Mutating a nanobody against bacterial S-adenosyl-l-methionine hydroxide adenosyltransferase

Target, S-adenosyl-l-methionine hydroxide adenosyltransferase: MKQNNIITLTTDFGLSDPFVGIMKGVMFGINPSIKFIDISHLIEPQNIMQAYYTLKYSYKYFPSGTIHMAVVDPGVGSERRPILIESKDYFFIGPDNGIFSFIFENEPSANVIELTEKKFFLPSLSQTFHGRDIFASVAGWLSSDVKPYEFGIPINNPVILKTPEPDMGKEKISGEVIHIDRFGNLITNISETQFHSFVSERNGKAKIKIKNLTIPSLCKSYSEANRLKPSSIFNSWGLLEIFIKNGDASKKLKTKKGNRVIIAMSAKQ

Starting nanobody (VHH): DVQLQESGGGLVQAGGSLRLSCAASGSISSMLQVGWWRQAPGKEREFVARISKSEDILLADSVKGRFTISIDSAENTLALQMNRLKPEDTAVYYCFAWRKKLYWGQGTQVTVSS

Structure prediction before any mutation:
């Protein structure tokens, strides 16, 4: 796999403080040809799960050889390991806290490297800003054709984040809201594949329920929905999403992450 | 697949020396890394030393100045020279090789008596 000078950034640092700018400055000091792509800096503070989903549903859209950096790091300065993951098409740099564990779903043998070689870190290693001192510095060197095996030692026990999976029962799917986007849309953990597999094996019409409300329709596009009424759709992530056309489903339905979403069959009419 | 076999372990008094050897079924010089980990009773495995494909050597802080890692390309073996051994060095020592994945030897016991 050939490096391509693209480094993506996913952080909880926000846009008000200089942390992201400092990380970019460190990387530019090592390789001035880097092209930065900000995936998100508005991950909720310390929310590893949100960063996990953000990366899981975005990383594949980048050219082969892209370096994906994530810094959502509540364990900074602790015994958690700093890591580099070499997958088939991408590199991932960040904390060993499960933030990249979606990679192992398709690549269980991906190389995981603990970053141990201090010559590739900033000389003044802090206990509070490994994003600057370790991750930015290593990413800069990796983009400058330093080989992955130079940065440390291989490990075979990366932290695996336990994500909520839908319960695929005989009579119903029980899933949950895993993300609420900027528009208030409710993104669930129920995939289009799981939904269709469940429905195709059964008679009747599928009903989608949240907070004791039955969602009246499953749309092919947002424009098909009736204005100000709850609807559902399979979104660009391939997941069932509950939305209100020209409204905010999270507010209107008083729904938050973790709320149950039920798919069940009704009697054929 | 890479097969690895350690030898050279045993019982030694504190302050003494041992030399561990690891034979490999594949070319050691072609591996991304080769090296040693150890596991003391009731503890997790810990890193000891490795040589990268670019011949860069890394030693754990606890063994720097006492242990030396080397490759004999003619014999296709990896060695760990352990000097000034301490009771804290008592462990099972595992050879490892990194190619596409990690391969481990069966381990050799090193016991350092006080």
């Amino acid at each position: 796999m050939k490096q391509n000078n693209i480094i993506t950034l996913t952080t909880d640092f926000g846009l008000s403080d200089p942390f992201v700018g400092i990380m970019k400055g460190v990387m530019f000091g090592i390789n001035p040809s880097i092209k930065f792509i900000d995936i998100s800096h508005l991950i909720e503070p310390q929310n590893i799960m949100q960063a996990y989903y953000t990366l899981k549903y975005s990383y594949k859209y980048f050219p082969s050889g892209t370096i994906h950096m994530a810094v959502v790091d509540p364990g900074v300065g602790s015994e958690r390991r700093p890591i580099l993951i070499e997958s088939k098409d991408y590199f991932f740099i960040g904390p060993d806290n499960g933030i990249f564990s979606f990679i192992f779903e398709n690549e269980p043998s991906a190389n995981v490297i603990e970053l141990t070689e201090k010559k590739f870190f900033l000389p003044s290693l802090s206990q509070t800003f490994h994003g600057r001192d370790i991750f930015a510095s290593v990413a800069g060197w990796l983009s400058s054709d330093v080989k992955p095996y130079e940065f440390g030692i291989p490990i075979n026990n990366p932290v695996i984040l336990k994500t909520p999976e839908p319960d695929m029962g005989k009579e119903k799917i029980s899933g949950e809201v895993i993300h609420i986007d900027r528009f208030g849309n409710l993104i669930t953990n129920i995939s289009e594949t799981q939904f269709h597999s469940f429905v195709s094996e059964r008679n009747g019409k599928a009903k989608i329920k949240i907070k004791n409300l039955t969602i009246p329709s499953l749309c092919k596009s947002y424009s098909e929905a009736n204005r100000l009424k709850p609807s559902s759709i399979f979104n660009s992530w391939g997941l069932l999403e509950i939305f209100i056309k020209n409204g905010d489903a999270s507010k209107k339905l008083k729904t938050k992450k973790g709320n149950r979403v039920i798919i069940a069959m009704s009697a054929k009419q | 697949d890479v097969q690895l076999q350690e030898s050279g372990g045993g019982l030694v008094q504190a302050g003494g020396s041992l030399r561990l050897s690891c034979a490999a079924s594949g070319s050691i010089s072609s591996m991304l890394q080769v090296g040693w980990w150890r596991q003391a009773p009731g503890k997790e495995r810990e890193f000891v030393a490795r040589i990268s494909k670019s011949e860069d050597i890394l030693l754990a802080d606890s063994v720097k100045g006492r242990f030396t890692i080397s490759i004999d390309s003619a014999e296709n073996t990896l060695a760990l020279q352990m000097n000034r051994l301490k009771p804290e060095d008592t462990a099972v020592y595992y050879c490892f090789a990194w190619r596409k994945k990690l391969y481990w030897g069966q381990g050799t016991q090193v016991t350092v008596s006080s």

The site on the target combines a helical part (Lys119, Tyr149, Glu150), strand residues (Asn111, Ile113, Gly152, Ile153, Pro154) and the loop residue Glu117. The binder's CDR1 and CDR2 gather around target Tyr149, and CDR2 also faces the charged trio of Glu117, Lys119 and Glu150. The binder's framework covers target Ile153, while CDR3 lies against target Asn111, Ile113 and Pro154.

All structures and binding effects described here are computed, and none has been measured. Numbering runs sequentially along each chain and follows no antibody scheme. Mutations are always in the binder, and each mutant is compared with its parent, the best design up to that point.

1. What does R50Y+S52T+K100D do to the starting design? Predicted affinity falls sharply, and the parent stays. In the parent's CDR2, Arg50 forms a salt bridge with target Glu117 and a hydrogen bond to the backbone of target Gly152, while Ser52 rests on target Tyr149. Lys100 in CDR3 only grazes target Ser109 and Asn111. The mutant cannot be placed reliably, so its contacts are unknown. Tyrosine cannot replace arginine's charge, making the salt bridge a plausible loss, but the three mutations are not separated.

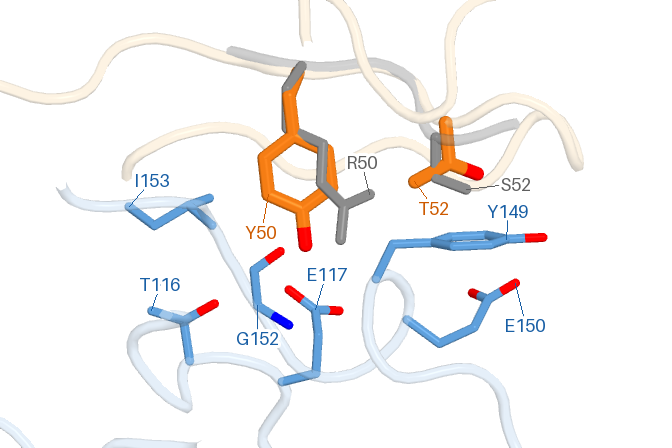
R50Y and S52T laid onto the parent's pose near target Glu117, Tyr149, Glu150 and Gly152, with old side chains gray, new ones orange and target residues blue. Each close-up shows one of several predicted models, with close polar atoms joined by dashes; some don't hold up in repeat predictions, and the text doesn't count them.

2. How does W98Y+L102N, in CDR3, fare? The modelled interaction gets much weaker, so neither mutation is kept. Binder Trp98 spans target Asn111, Ile113, Tyr149 and Pro154 and hydrogen-bonds to Asn111, and binder Leu102 also leans on that proline. No dependable pose emerges for the mutant. A smaller ring combined with a polar amide may cover this largely nonpolar patch too poorly.

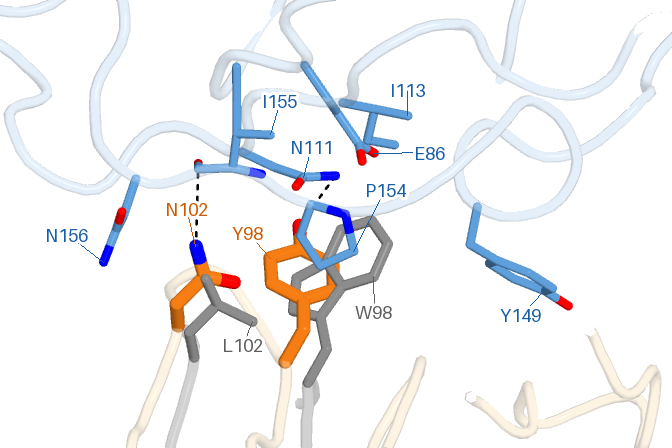
W98Y and L102N beside target Asn111, Ile113, Tyr149 and Pro154.

3. What follows from F96V+K100E, also in CDR3? Predicted affinity falls, and the starting design remains the parent. Binder Phe96 lies against target Pro154, whereas binder Lys100 is at the fringe of the site. The mutant's position on the target is uncertain. Aromatic rings sit well on proline and valine may be too short to substitute, though the charge reversal could also contribute.

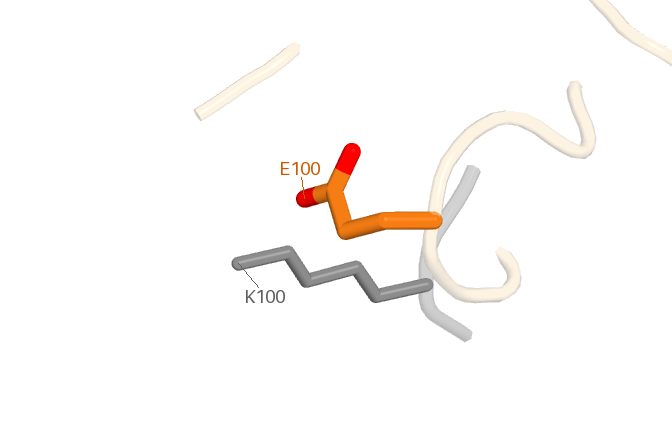
K100E, with no target residue near enough to be drawn.

4. What happens with S52T alone? The modelled interaction gets stronger, and this mutant becomes the parent. Serine and threonine at this CDR2 position both rest against target Tyr149. The partner is unchanged, so the added methyl group probably improves the fit against the ring or steadies the loop. The result also suggests that mutant 1 suffered from R50Y, K100D or the combination.

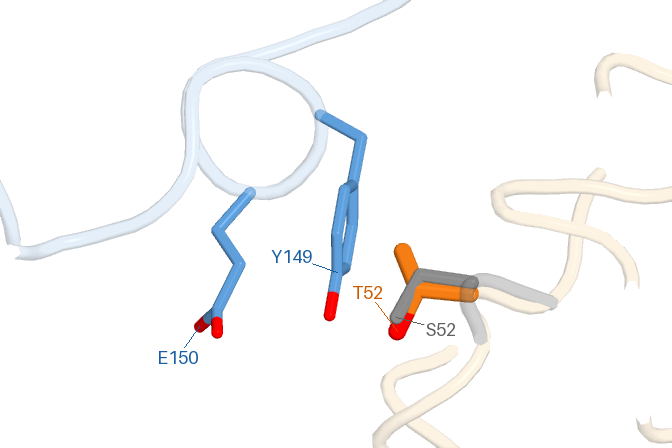
S52T next to target Tyr149 and Glu150.

5. With Thr52 in place, what does L32W+S54I+W98Y do? It brings a large fall in predicted affinity and is discarded. In the parent, Leu32 of CDR1 touches target Tyr149, Ser54 of CDR2 just brushes target Tyr149 and Glu150, and Trp98 of CDR3 reaches from the target's strands to the same tyrosine. There is no trustworthy pose for the mutant. Reshaping three loops around one ring may spoil the fit, but no single mutation can be blamed.

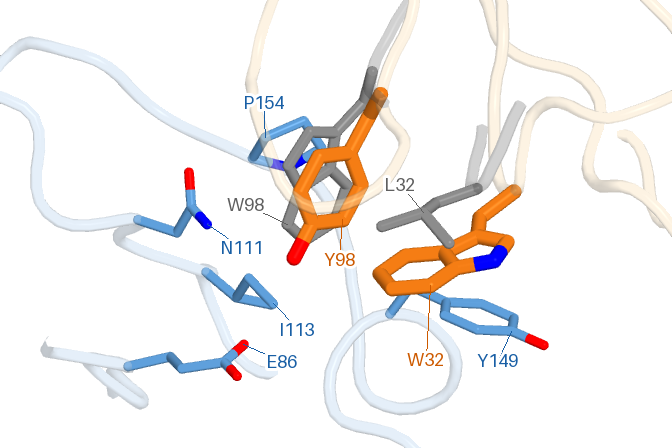
W98Y and L32W with target Asn111, Ile113, Tyr149 and Pro154.

6. How does L32F+K101G compare with the parent? Its modelled interaction is far weaker, and the parent is retained. Binder Leu32 sits against target Tyr149, and Lys101 in CDR3 hardly reaches target Asn111. The mutant has no reliable placement, so contacts cannot settle the cause. Phenylalanine might fit poorly beside the tyrosine, or glycine might make CDR3 too flexible.

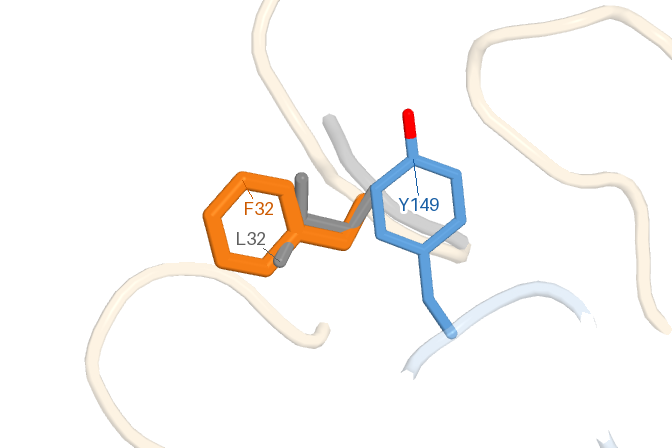
L32F beside target Tyr149.

7. What is the effect of L58S+K100R? Predicted affinity is essentially unchanged, and the pair is not adopted. In CDR2, the nonpolar contact of Leu58 with target Glu117 gives way to a hydrogen bond from Ser58. Binder Arg100 skims target Asn111 just as lysine does. A hydroxyl suits a carboxylate, but the new bond may only repay the packing given up.

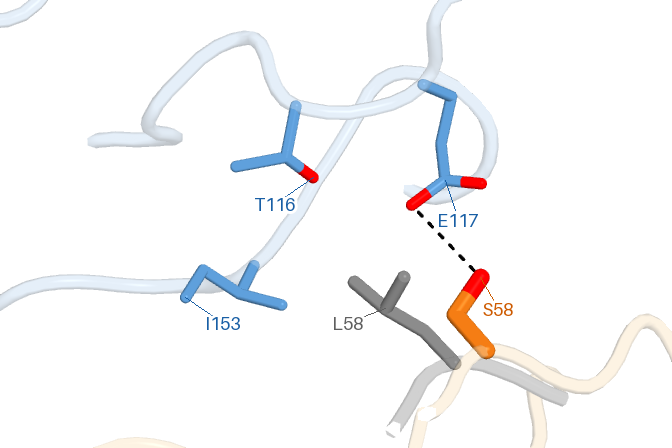
L58S near target Thr116, Glu117 and Ile153.

8. What about L32W+D56T+L58S? Predicted affinity rises, and all three mutations join Thr52 in the new parent. Binder Trp32 takes over leucine's contact with target Tyr149, and binder Ser58 again hydrogen-bonds to target Glu117. In CDR2, Asp56 has a salt bridge to target Lys119 but sits close to the like charge of target Glu117. Neutral Thr56 gives up both and hydrogen-bonds to target Glu150. Nearby, binder Arg50 gains a bond to the backbone of target Tyr149, and binder Thr52 now touches and hydrogen-bonds to target Glu150. In exchange, binder Phe96 leaves target Pro154 and binder Trp98 loses its bond to target Asn111. Relief of repulsion and a broader ring on the tyrosine are both plausible reasons for the gain, though neither is isolated.

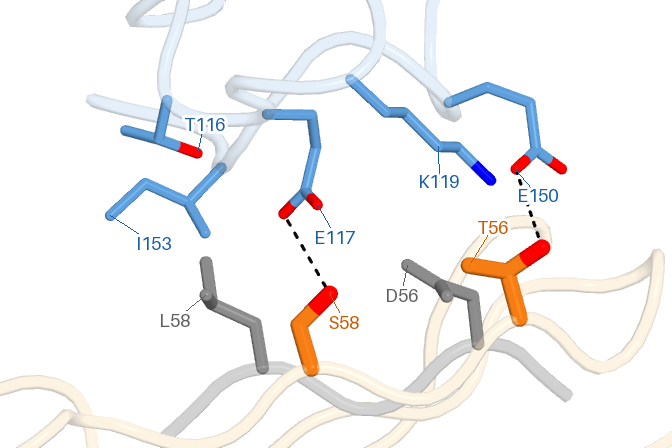
D56T and L58S facing target Glu117, Lys119 and Glu150.

9. How does this parent respond to T56R+K100L? The modelled interaction weakens, so the mutant is dropped. Binder Arg56 turns threonine's hydrogen bond with target Glu150 into a salt bridge, but brings positive charge near target Lys119. Binder Leu100, like lysine, makes only glancing contact with target Asn111. Either charge at position 56 meets a like charge in this mixed patch, which may favor a neutral residue, although K100L could share the cost.

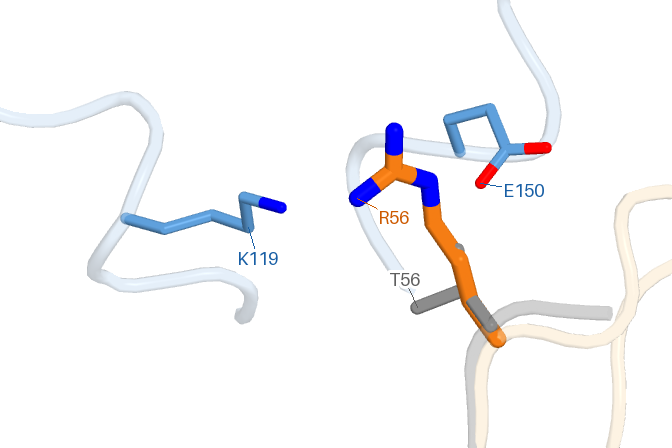
T56R with target Lys119 and Glu150.

10. What does W98Y+L102I do? Predicted affinity holds about level, and the parent stays. Binder Tyr98 keeps tryptophan's contacts with target Asn111, Ile113 and Pro154 and adds a hydrogen bond to Asn111, but no longer reaches Tyr149. Binder Ile102 settles on target Pro154, which leucine only grazes in this parent, and binder Phe96 returns to it. These gains may offset the smaller ring.

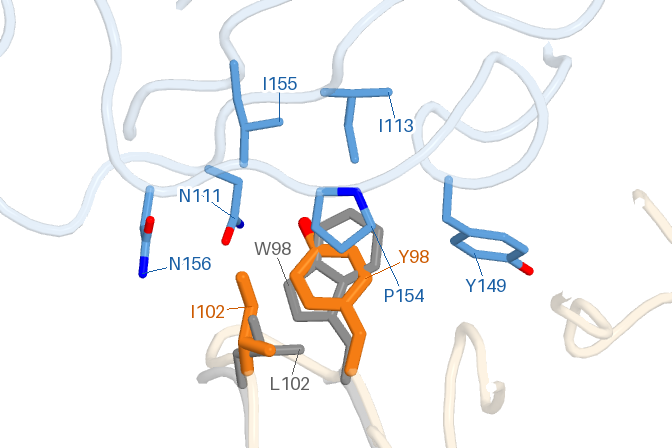
W98Y and L102I near target Asn111, Ile113, Tyr149 and Pro154.

11. And W32Y+W98Y+L102N? Here the modelled interaction becomes much weaker, and nothing is carried forward. Binder Tyr32 lies on target Tyr149 as tryptophan does, Asn102 remains marginal at target Pro154, and Phe96 regains that proline. Binder Tyr98, however, touches and hydrogen-bonds to target Asn111 alone, losing Ile113, Tyr149 and Pro154. Comparison with mutant 10 suggests that tyrosine at 98 depends on nonpolar support from position 102. Mutant 2 fits that reading, but W32Y may matter too.

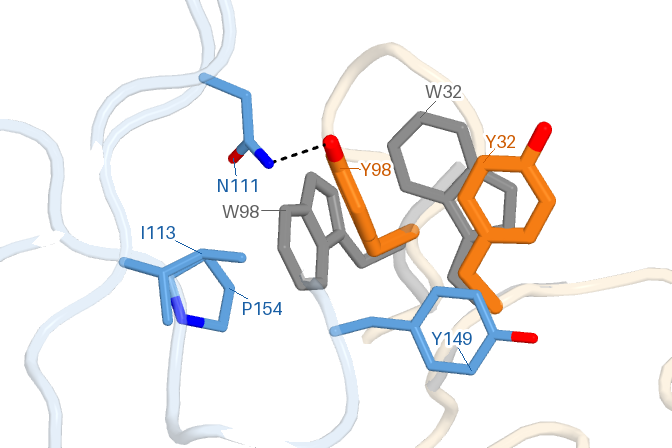
W98Y and W32Y with target Asn111, Ile113, Tyr149 and Pro154.

12. What comes of S54Q+L102A? Predicted affinity rises, making this mutant the parent. Binder Ser54 hydrogen-bonds to target Glu150, whereas the longer Gln54 lies against both Tyr149 and Glu150. Binder Ala102 has no lasting target contact, but Phe96 comes back onto target Pro154. Wider coverage of the helix, a better-seated CDR3 or both could explain the gain. With Trp98 present, a large side chain at 102 appears dispensable.

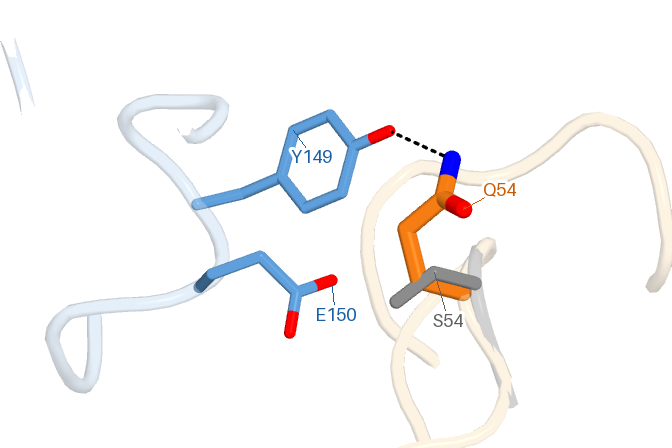
S54Q beside target Tyr149 and Glu150.

13. How does W98Y+K100R fare in this background? The modelled interaction gets weaker, and the parent is kept. Binder Tyr98 gains a hydrogen bond to target Asn111 and still touches it and Pro154, but lacks tryptophan's reach to Ile113 and Tyr149. Binder Arg100 loses lysine's faint contact with target Asn111. Since K100R is also in the neutral mutant 7, reduced coverage at 98 is the likelier cause.

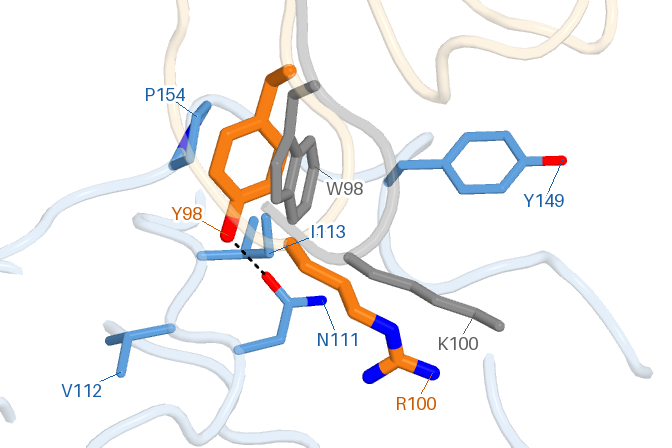
W98Y and K100R with target Asn111, Ile113, Tyr149 and Pro154.

14. What does Q54I do on its own? Predicted affinity falls, so glutamine stays. Binder Gln54 contacts target Tyr149 and Glu150, while Ile54 retains only the glutamate. The shorter, branched side chain probably cannot span both, and it offers a purely nonpolar surface to a charged neighbor.

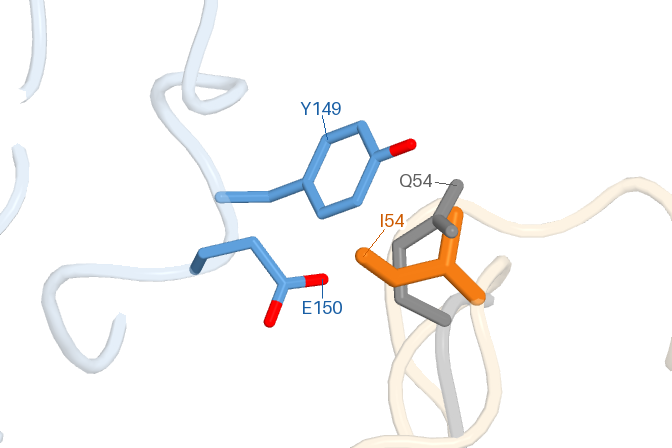
Q54I next to target Tyr149 and Glu150.

The best design overall is mutant 12, which carries L32W+S52T+S54Q+D56T+L58S+L102A. Its predicted affinity is far higher than that of the starting nanobody, and its interface is modelled with moderate confidence.

Final sequence: DVQLQESGGGLVQAGGSLRLSCAASGSISSMWQVGWWRQAPGKEREFVARITKQETISLADSVKGRFTISIDSAENTLALQMNRLKPEDTAVYYCFAWRKKAYWGQGTQVTVSS

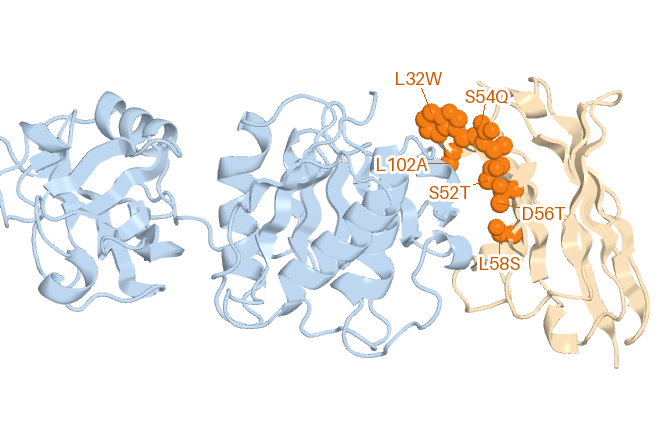
The whole final complex, with the target pale blue, the binder pale orange and the side chains that differ from the start as orange spheres.

The predictions favor a binder that surrounds target Tyr149, using Trp32, Thr52, Lys53, Gln54 and Trp98. Single mutations support threonine over serine at 52 and glutamine over isoleucine at 54, while the other preferences rest on combinations. Opposite target Glu117, Lys119 and Glu150, they favor small neutral hydrogen-bonding residues at binder positions 56 and 58, alongside Arg50, which pairs with target Glu117 and bonds to the target backbone. Binder Gln33 also bonds to that backbone, and framework Trp37 and Phe47 cover target Ile153, though these three are never varied.

On the target's strands, the predictions favor broad aromatic coverage, with binder Trp98 across Asn111, Ile113 and Pro154 and binder Phe96 on the proline. Position 102 can then be small. Tyrosine at 98 breaks even only in the company of Ile102 and fares badly with Asn102. The predictions also argue against isoleucine at 54 and, more tentatively, against a charge at 56, an acid at 100, glycine at 101 and the loss of Arg50 or Phe96.